# Reshaping a minibinder against a WYL domain-containing protein

Let's begin with a methionine. It sits in a loop of our target, a WYL domain-containing protein from Kiritimatiellota, and two helices of a 76-residue minibinder gather around it.

The target sequence: MIEQMLRQAVLGKNLIEFDYQGGTKVVEPHMVAHNMQGHILLSAWFVRGDRKFNEEGWQEYMLAGISKLKILPETFPKARFGYNPMDDRKYANIQFCL

The starting binder: LPEHYSRRERARRRRAAEFYELFLASGGDADRAEAAFRRTPEGRRHARQFRRLFRRNGRRNAERILRVMREQALAQ

Predicted complex (target, then binder):
């Protein structure tokens, strides 16, 4: 399941590659959480790939829109600057996080 | 220039770091940590956020979050 793969990648601090809205993304996955509307989001730092307008740094991807997920051997050492898992206006419930 | 947090974001991280230290000092007891945190007016203004953090996310995730926030506070 995609959620199990994301848990592995978040806890292992692996980069991941996936397709999203017609583009391929490579990101540093930091957290999977429900937003206040009940949608499940991946909070991640965009590293490379098919960049959309203003897609740099922190991004949130709806899990329902993620396909072709791959866990990469490349790792990251720690949370990126700006990681804010205590933002209780954005996140109703955290599934797993760094 | 190195990245740094705004005054508000630094304060949020310092409060989380303080709460985490109280949590560790209590032997991992969130209720005791909250009681200690509430001893100051600043702590009372923000204590609800930490209670909510534990209720929404469970102890293990809340502890992980607080640890990261402390690491970020120390890096500033």
């Amino acid at each position: 399941m995609i959620e199990q793969m994301l848990r592995q990648a978040v806890l292992g601090k692996n980069l991941i590659e996936f397709d999203y809205q017609g583009g391929t993304k490579v990101v540093e996955p930091h957290m999977v959480a429900h937003n206040m509307q009940g949608h499940i989001l991946l909070s991640a730092w965009f590293v490379r790939g098919d960049r959309k307008f203003n897609e740099e740094g922190w991004q949130e991807y709806m899990l329902a829109g993620i396909s072709k997920l791959k866990i990469l051997p490349e790792t990251f050492p720690k949370a990126r600057f700006g990681y804010n898992p205590m933002d209780d206006r954005k996140y109703a419930n955290i599934q797993f996080c760094l | 220039l190195p990245e740094h947090y705004s005054r508000r974001e630094r304060a949020r991280r310092r409060r989380a770091a303080e709460f985490y230290e109280l949590f560790l000092a209590s032997g991992g007891d969130a209720d005791r940590a909250e009681a200690a945190f509430r001893r100051t007016p600043e702590g009372r203004r923000h204590a609800r956020q930490f209670r909510r953090l534990f209720r929404r996310n469970g102890r293990r995730n809340a502890e992980r979050i607080l640890r990261v926030m402390r690491e970020q506070a120390l890096a500033q």

That methionine is the target's Met86. Binder helices 3 and 4 also meet a target strand running from Ala92 to Cys97. Every structure and binding effect here is computed, not measured.

We compare each mutant with the parent sequence, our best design so far. Residues are the binder's unless I say they are the target's.

## Y5F/L53M

Loop residue Tyr5 touches target Phe81 and hydrogen-bonds to the target's Gly82 backbone; Leu53, in helix 3, meets target Met86. Predicted binding after Y5F/L53M is worse than the parent's. Met53 still reaches the methionine, but Phe5 loses target Gly82, so the missing hydroxyl may matter.

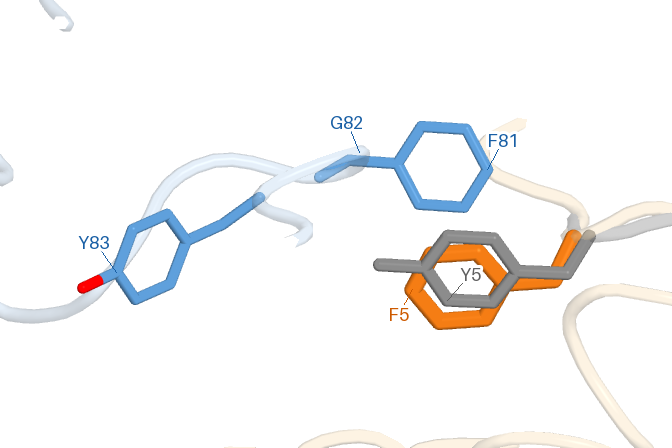
Y5F, with the old side chain gray, the new one orange, and target Phe81, Gly82 and Tyr83 blue. Here and below, any dashes link polar atoms that lie close in one sampled model; the description keeps to bonds found in a majority of the models.

## E3Y/R56F

Loop residue Glu3 rests on target Phe81, while Arg56, in helix 3, bonds to the target backbone at Asp88 and Tyr91. The computed call: far worse. Tyr3 adds contact with target Gly82, but Phe56 merely leans on target Asn93, probably a poor trade for hydrogen bonds.

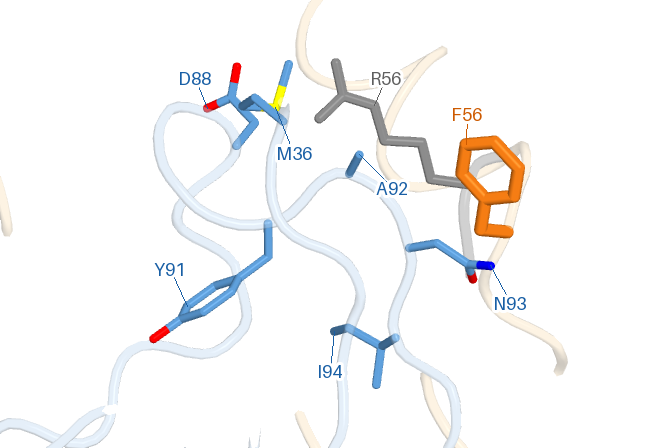
R56F beside target Asp88, Tyr91 and Asn93.

## N57W/N61W

Asn57 in helix 3 and Asn61 in helix 4 both bond to the target strand's backbone. Against the parent sequence, N57W/N61W is predicted to leave a much poorer binder. No reliable pose emerges; tryptophans are plausibly too bulky here.

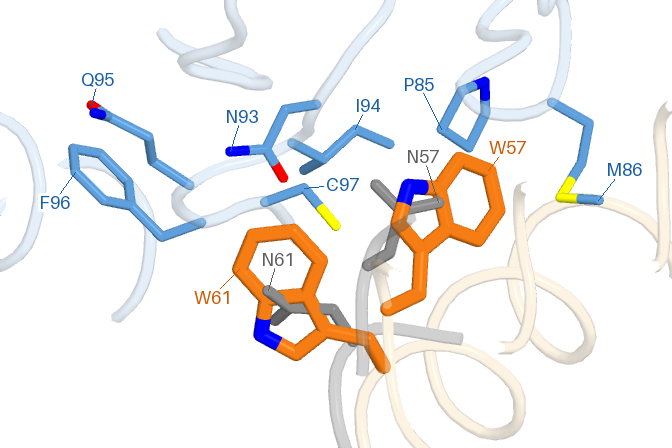
N57W/N61W near target Ile94 and Gln95.

## L53M/M69V

Leu53 touches target Met86, and Met69, in helix 4, covers target Pro85 and Met86. Introducing L53M/M69V sharply lowers predicted affinity. The binder's placement becomes uncertain, perhaps because the hydrophobic surface around the methionine is reshaped.

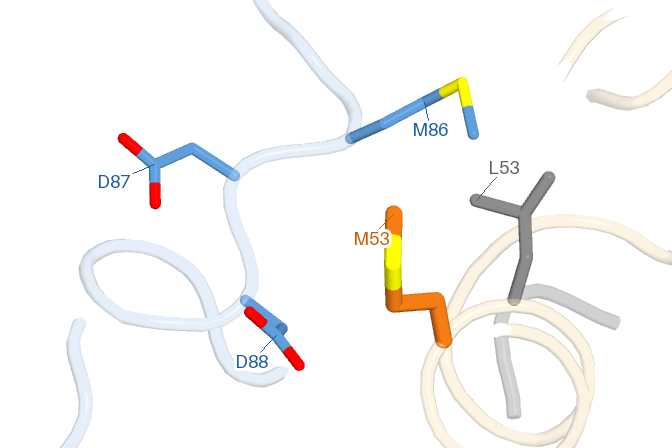
L53M beside target Met86 and Asp88.

## Y5F/R56E

Tyr5 and Arg56 both donate hydrogen bonds to the target backbone. With Y5F/R56E, the modelled binder appears to bind far less tightly. We get no trustworthy pose, though losing both side-chain donors and placing an acid near target Asp88 could explain it.

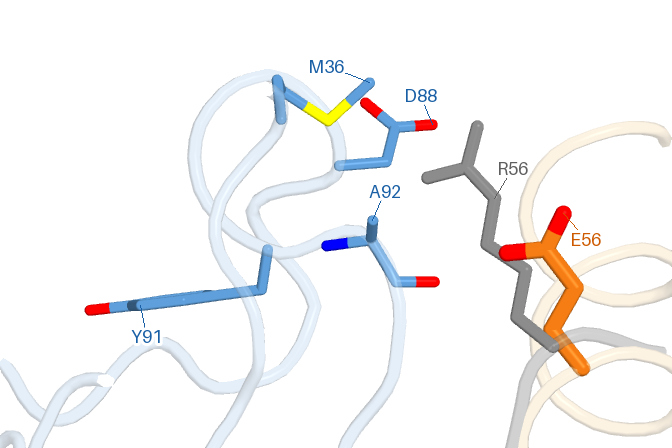
R56E near target Asp88 and Tyr91.

## R8V/N57F

Arg8, in helix 1, has no lasting target contact; Asn57 bonds to the target's Ile94 backbone. Predicted binding after R8V/N57F is far worse than the parent's. The pose is unresolved. I suspect the lost amide, but we cannot separate the changes.

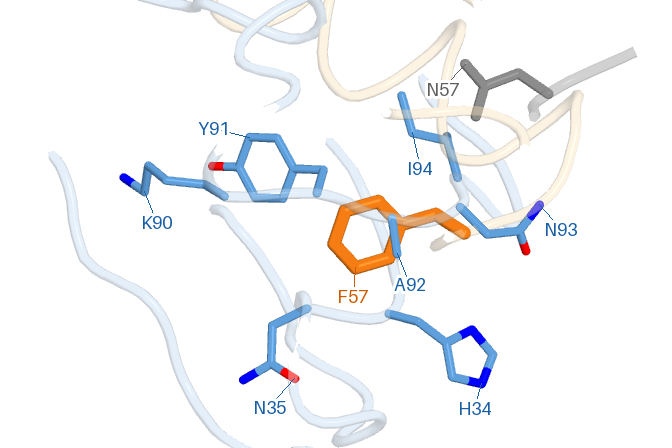
N57F, overlaid on the parent's pose, near target Asn93 and Ile94.

## A16V/F50Y

Ala16, in helix 1, grazes target Met86, and Phe50, in helix 3, presses against it. The predicted call: much worse. No dependable pose appears. Both side chains grow, so they may crowd the methionine.

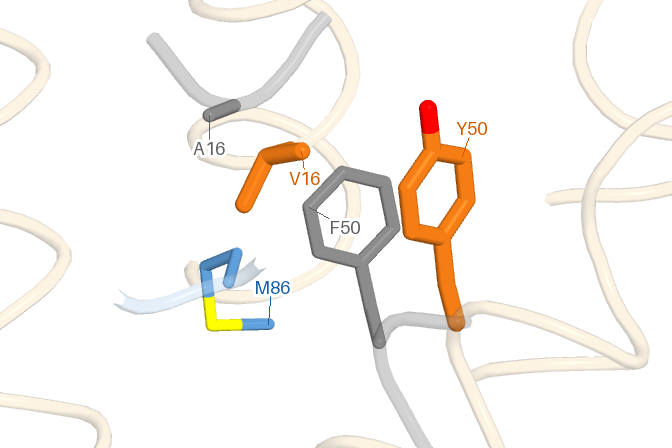
A16V/F50Y around target Met86.

## R52Y/Q72Y

Arg52, in helix 3, forms a salt bridge with target Asp88; Gln72, in helix 4, bonds to the target's Tyr83 backbone. Against the parent sequence, R52Y/Q72Y is predicted to give a far poorer binder. Its contacts are uncertain, but tyrosine cannot supply that salt bridge, which may contribute.

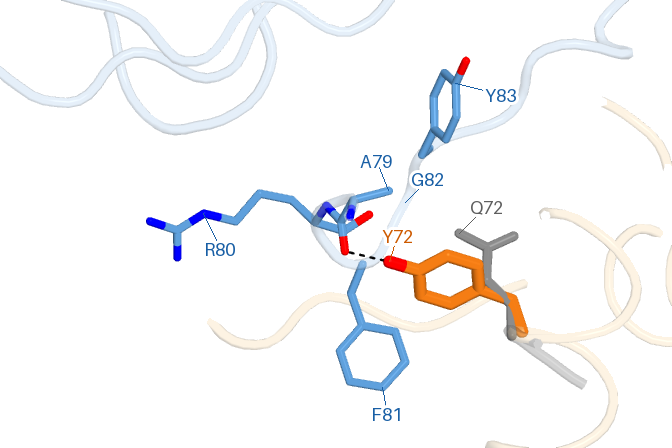
Q72Y beside target residues Ala79 to Tyr83.

## H4R/R12K

Loop residue His4 brushes target Phe81, and Arg12, in helix 1, scarcely reaches target Asn84. Introducing H4R/R12K raises predicted affinity, so both changes join the parent sequence. Arg4 stays peripheral. Lys12 bonds to target Asn84 and the target's Met86 backbone while lying against that methionine. Lysine's compact tip may fit this loop better, although neither change is tested alone.

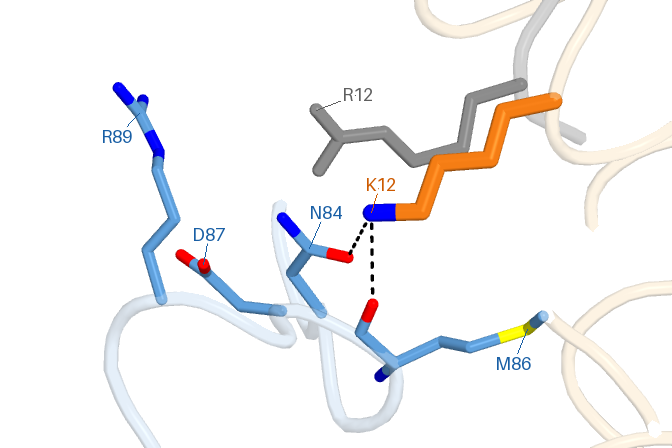
R12K beside target Asn84 and Met86.

## Y5M/R52K

Tyr5 holds the target's Gly82 backbone, and Arg52 pairs with target Asp88. With Y5M/R52K, the binder is expected to bind far less tightly. Lys52 keeps the salt bridge, whereas Met5 retains only target Phe81, and several hydrogen bonds elsewhere disappear. Again, suspicion falls on losing the tyrosine.

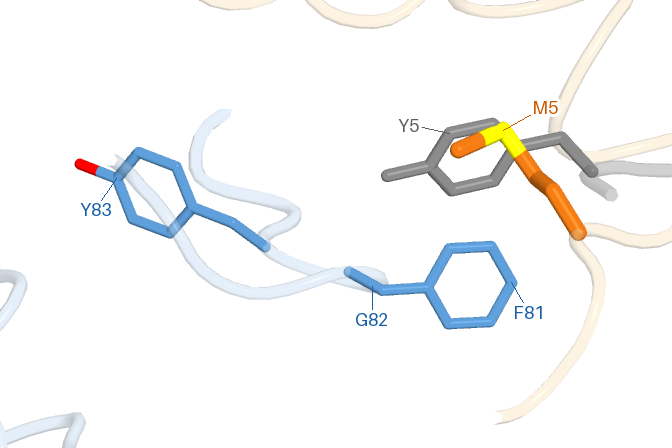
Y5M beside target Phe81 and Gly82.

## V68F/Q72R

In helix 4, Val68 rests on target Tyr83 and Gln72 bonds to its backbone. Computed binding after V68F/Q72R is much worse than the parent's. Phe68 reaches additional target residues, but the binder shifts and Arg72 approaches target Lys78. Bulk and charge repulsion may outweigh the new contacts.

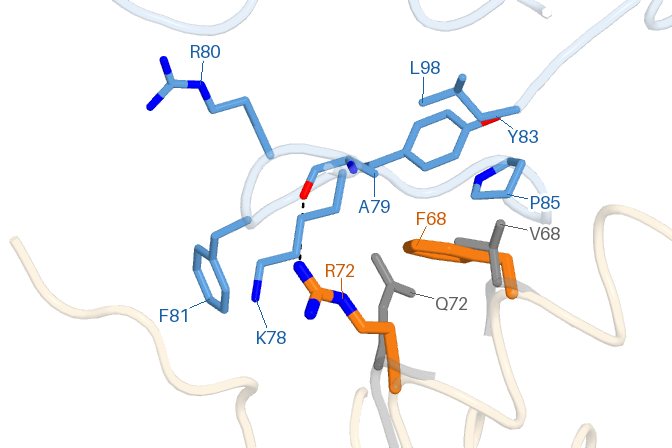
V68F/Q72R among target Lys78, Ala79, Tyr83 and Pro85.

## F50L/L53M

Phe50 and Leu53 both lie against target Met86. The computed call: far worse. Met53 maintains contact, but Leu50 loses its hold, as does Gln49. The aromatic ring's reach seems useful, though L53M could share the blame.

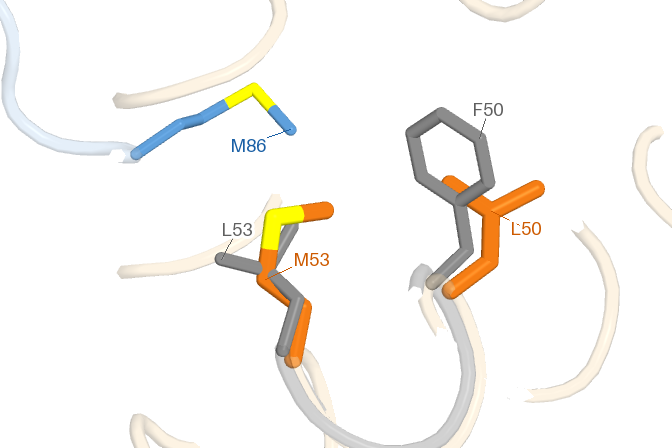
F50L/L53M around target Met86.

## R56V/N57Y

Arg56 bonds to the target backbone at Asp88 and Tyr91, and Asn57 does so at target Ile94. Against the parent sequence, R56V/N57Y is predicted to leave a poorer binder. Val56 hardly reaches the strand. Tyr57 finds the target's Tyr91 backbone, perhaps compensating in part.

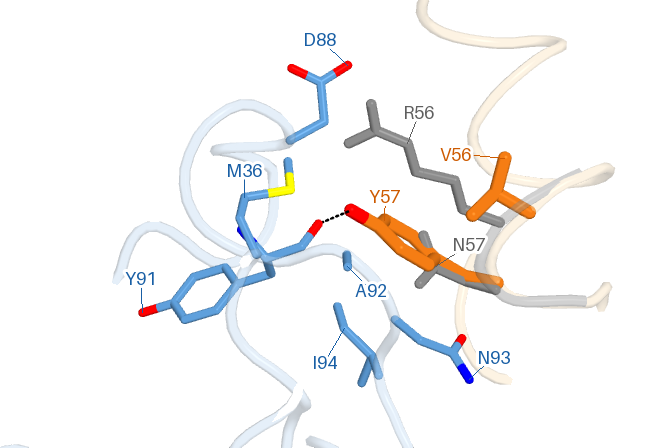
R56V/N57Y near target Tyr91, Asn93 and Ile94.

## V68F/M69R

Val68 touches target Tyr83; Met69 covers target Pro85 and Met86. Introducing V68F/M69R greatly lowers predicted affinity. No convincing pose remains, and this nonpolar patch presumably resists the bulk, the charge or both.

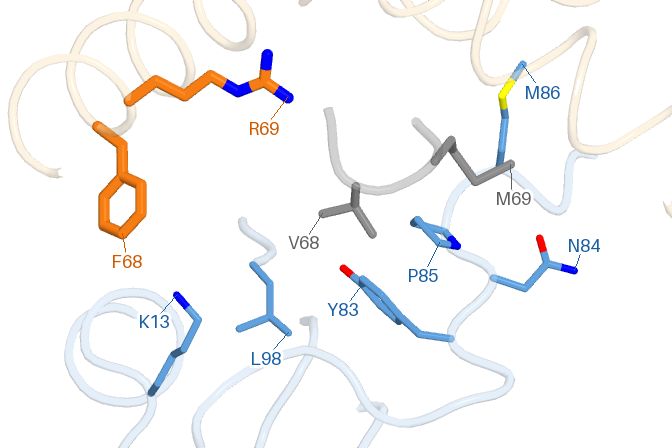
V68F/M69R, overlaid on the parent's pose, near target Tyr83, Pro85 and Met86.

## R56H/R64L

Like Arg56, Arg64 bonds to target backbone, reaching from helix 4 to target Cys97 and Leu98. With R56H/R64L, the modelled binder appears to bind much less tightly. Both replacements only skim the strand, probably being too short to stand in for arginine.

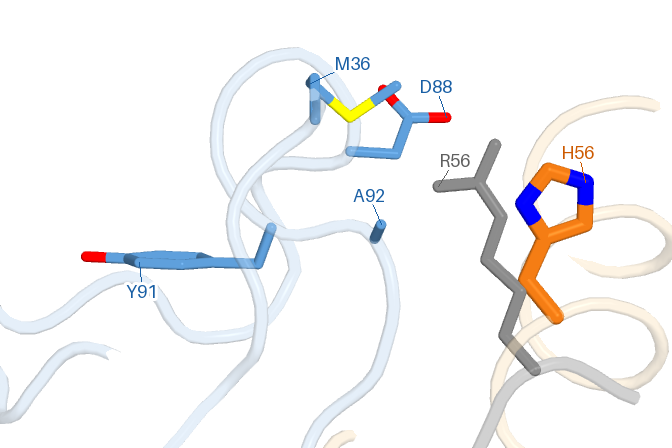
R56H near target Asp88, Tyr91 and Ala92.

## R56Y/R64L

We start from the same backbone-binding arginines. Predicted binding after R56Y/R64L is far worse than the parent's. Tyr56 only grazes the strand, Leu64 has no stable contact, and Arg52 loses its salt bridge. Even a long, polar aromatic apparently fails to reproduce Arg56's bonds.

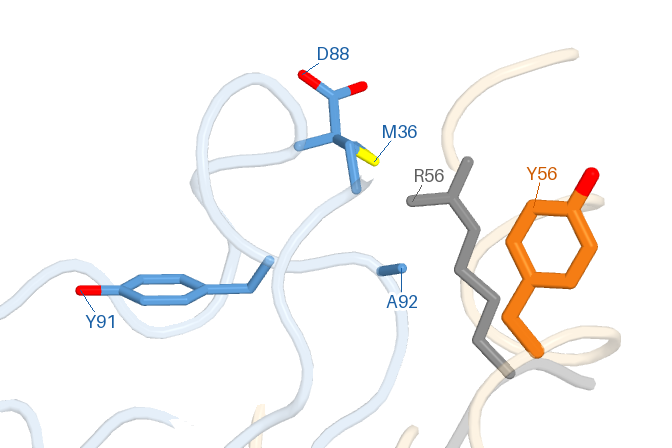
R56Y near target Asp88, Tyr91 and Ala92.

## Q49K/N57D

Gln49, in helix 3, touches target Met86; Asn57 bonds to target Ile94. The predicted call: much worse. The binder shifts, Lys49 meets target Asp88, and Asp57 disengages. Aspartate has asparagine's shape without its hydrogen-bond donor, a likely handicap here.

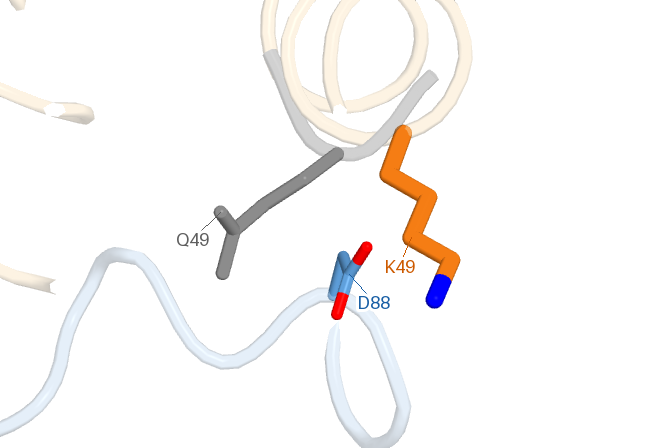
Q49K beside target Asp88, with the parent binder overlaid on the new pose.

## R10L/I65V

Arg10, in helix 1, makes no sustained target contact; Ile65, in helix 4, touches target Pro85, Met86 and Ile94. Against the parent sequence, R10L/I65V is predicted to give a better binder, and we keep both changes. Leu10 stays off the interface. Val65 retains target Pro85 and Met86 but leaves target Ile94, which Asn61 now rests against. The smaller side chain may ease the fit, but the contacts do not clearly explain the gain.

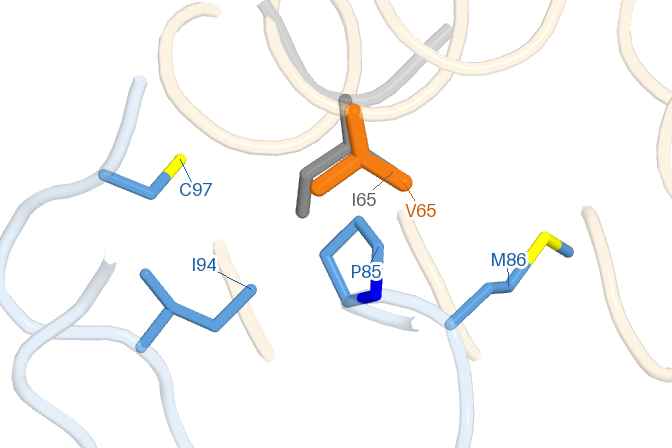
I65V among target Pro85, Met86 and Ile94.

## H4R/R10L/R12K/I65V

Together, these changes make our best design, predicted to bind far better than the starting binder.

The final sequence: LPERYSRRELAKRRRAAEFYELFLASGGDADRAEAAFRRTPEGRRHARQFRRLFRRNGRRNAERVLRVMREQALAQ

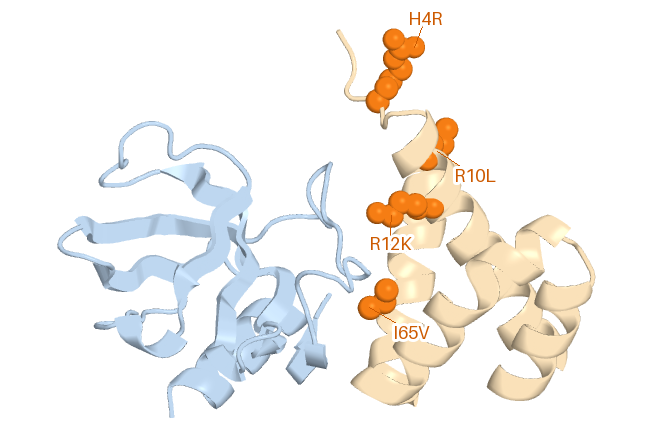
The final complex, with the target pale blue, the binder pale orange and the changed side chains as orange spheres.

So what does this target want? The predictions favor a fitted, largely nonpolar cradle for target Met86, built from aromatic Phe50, aliphatic Leu53 and Val65, and flexible Met69, with a small Val68 against target Tyr83.

Around that cradle, they favor hydrogen-bond donors that reach the target backbone: Tyr5, Lys12 and Gln72 along the loop, a long Arg56, and compact amides at Asn57 and Asn61 along the strand. They also favor keeping Arg64 near the target's C-terminus and a positive charge at position 52, opposite target Asp88.

Because the changes come in pairs, each single-position preference is an inference. Still, the predictions argue against removing those donors, putting aromatics or acids at positions 56 and 57, crowding the cradle, or bringing positive charge close to target Lys78.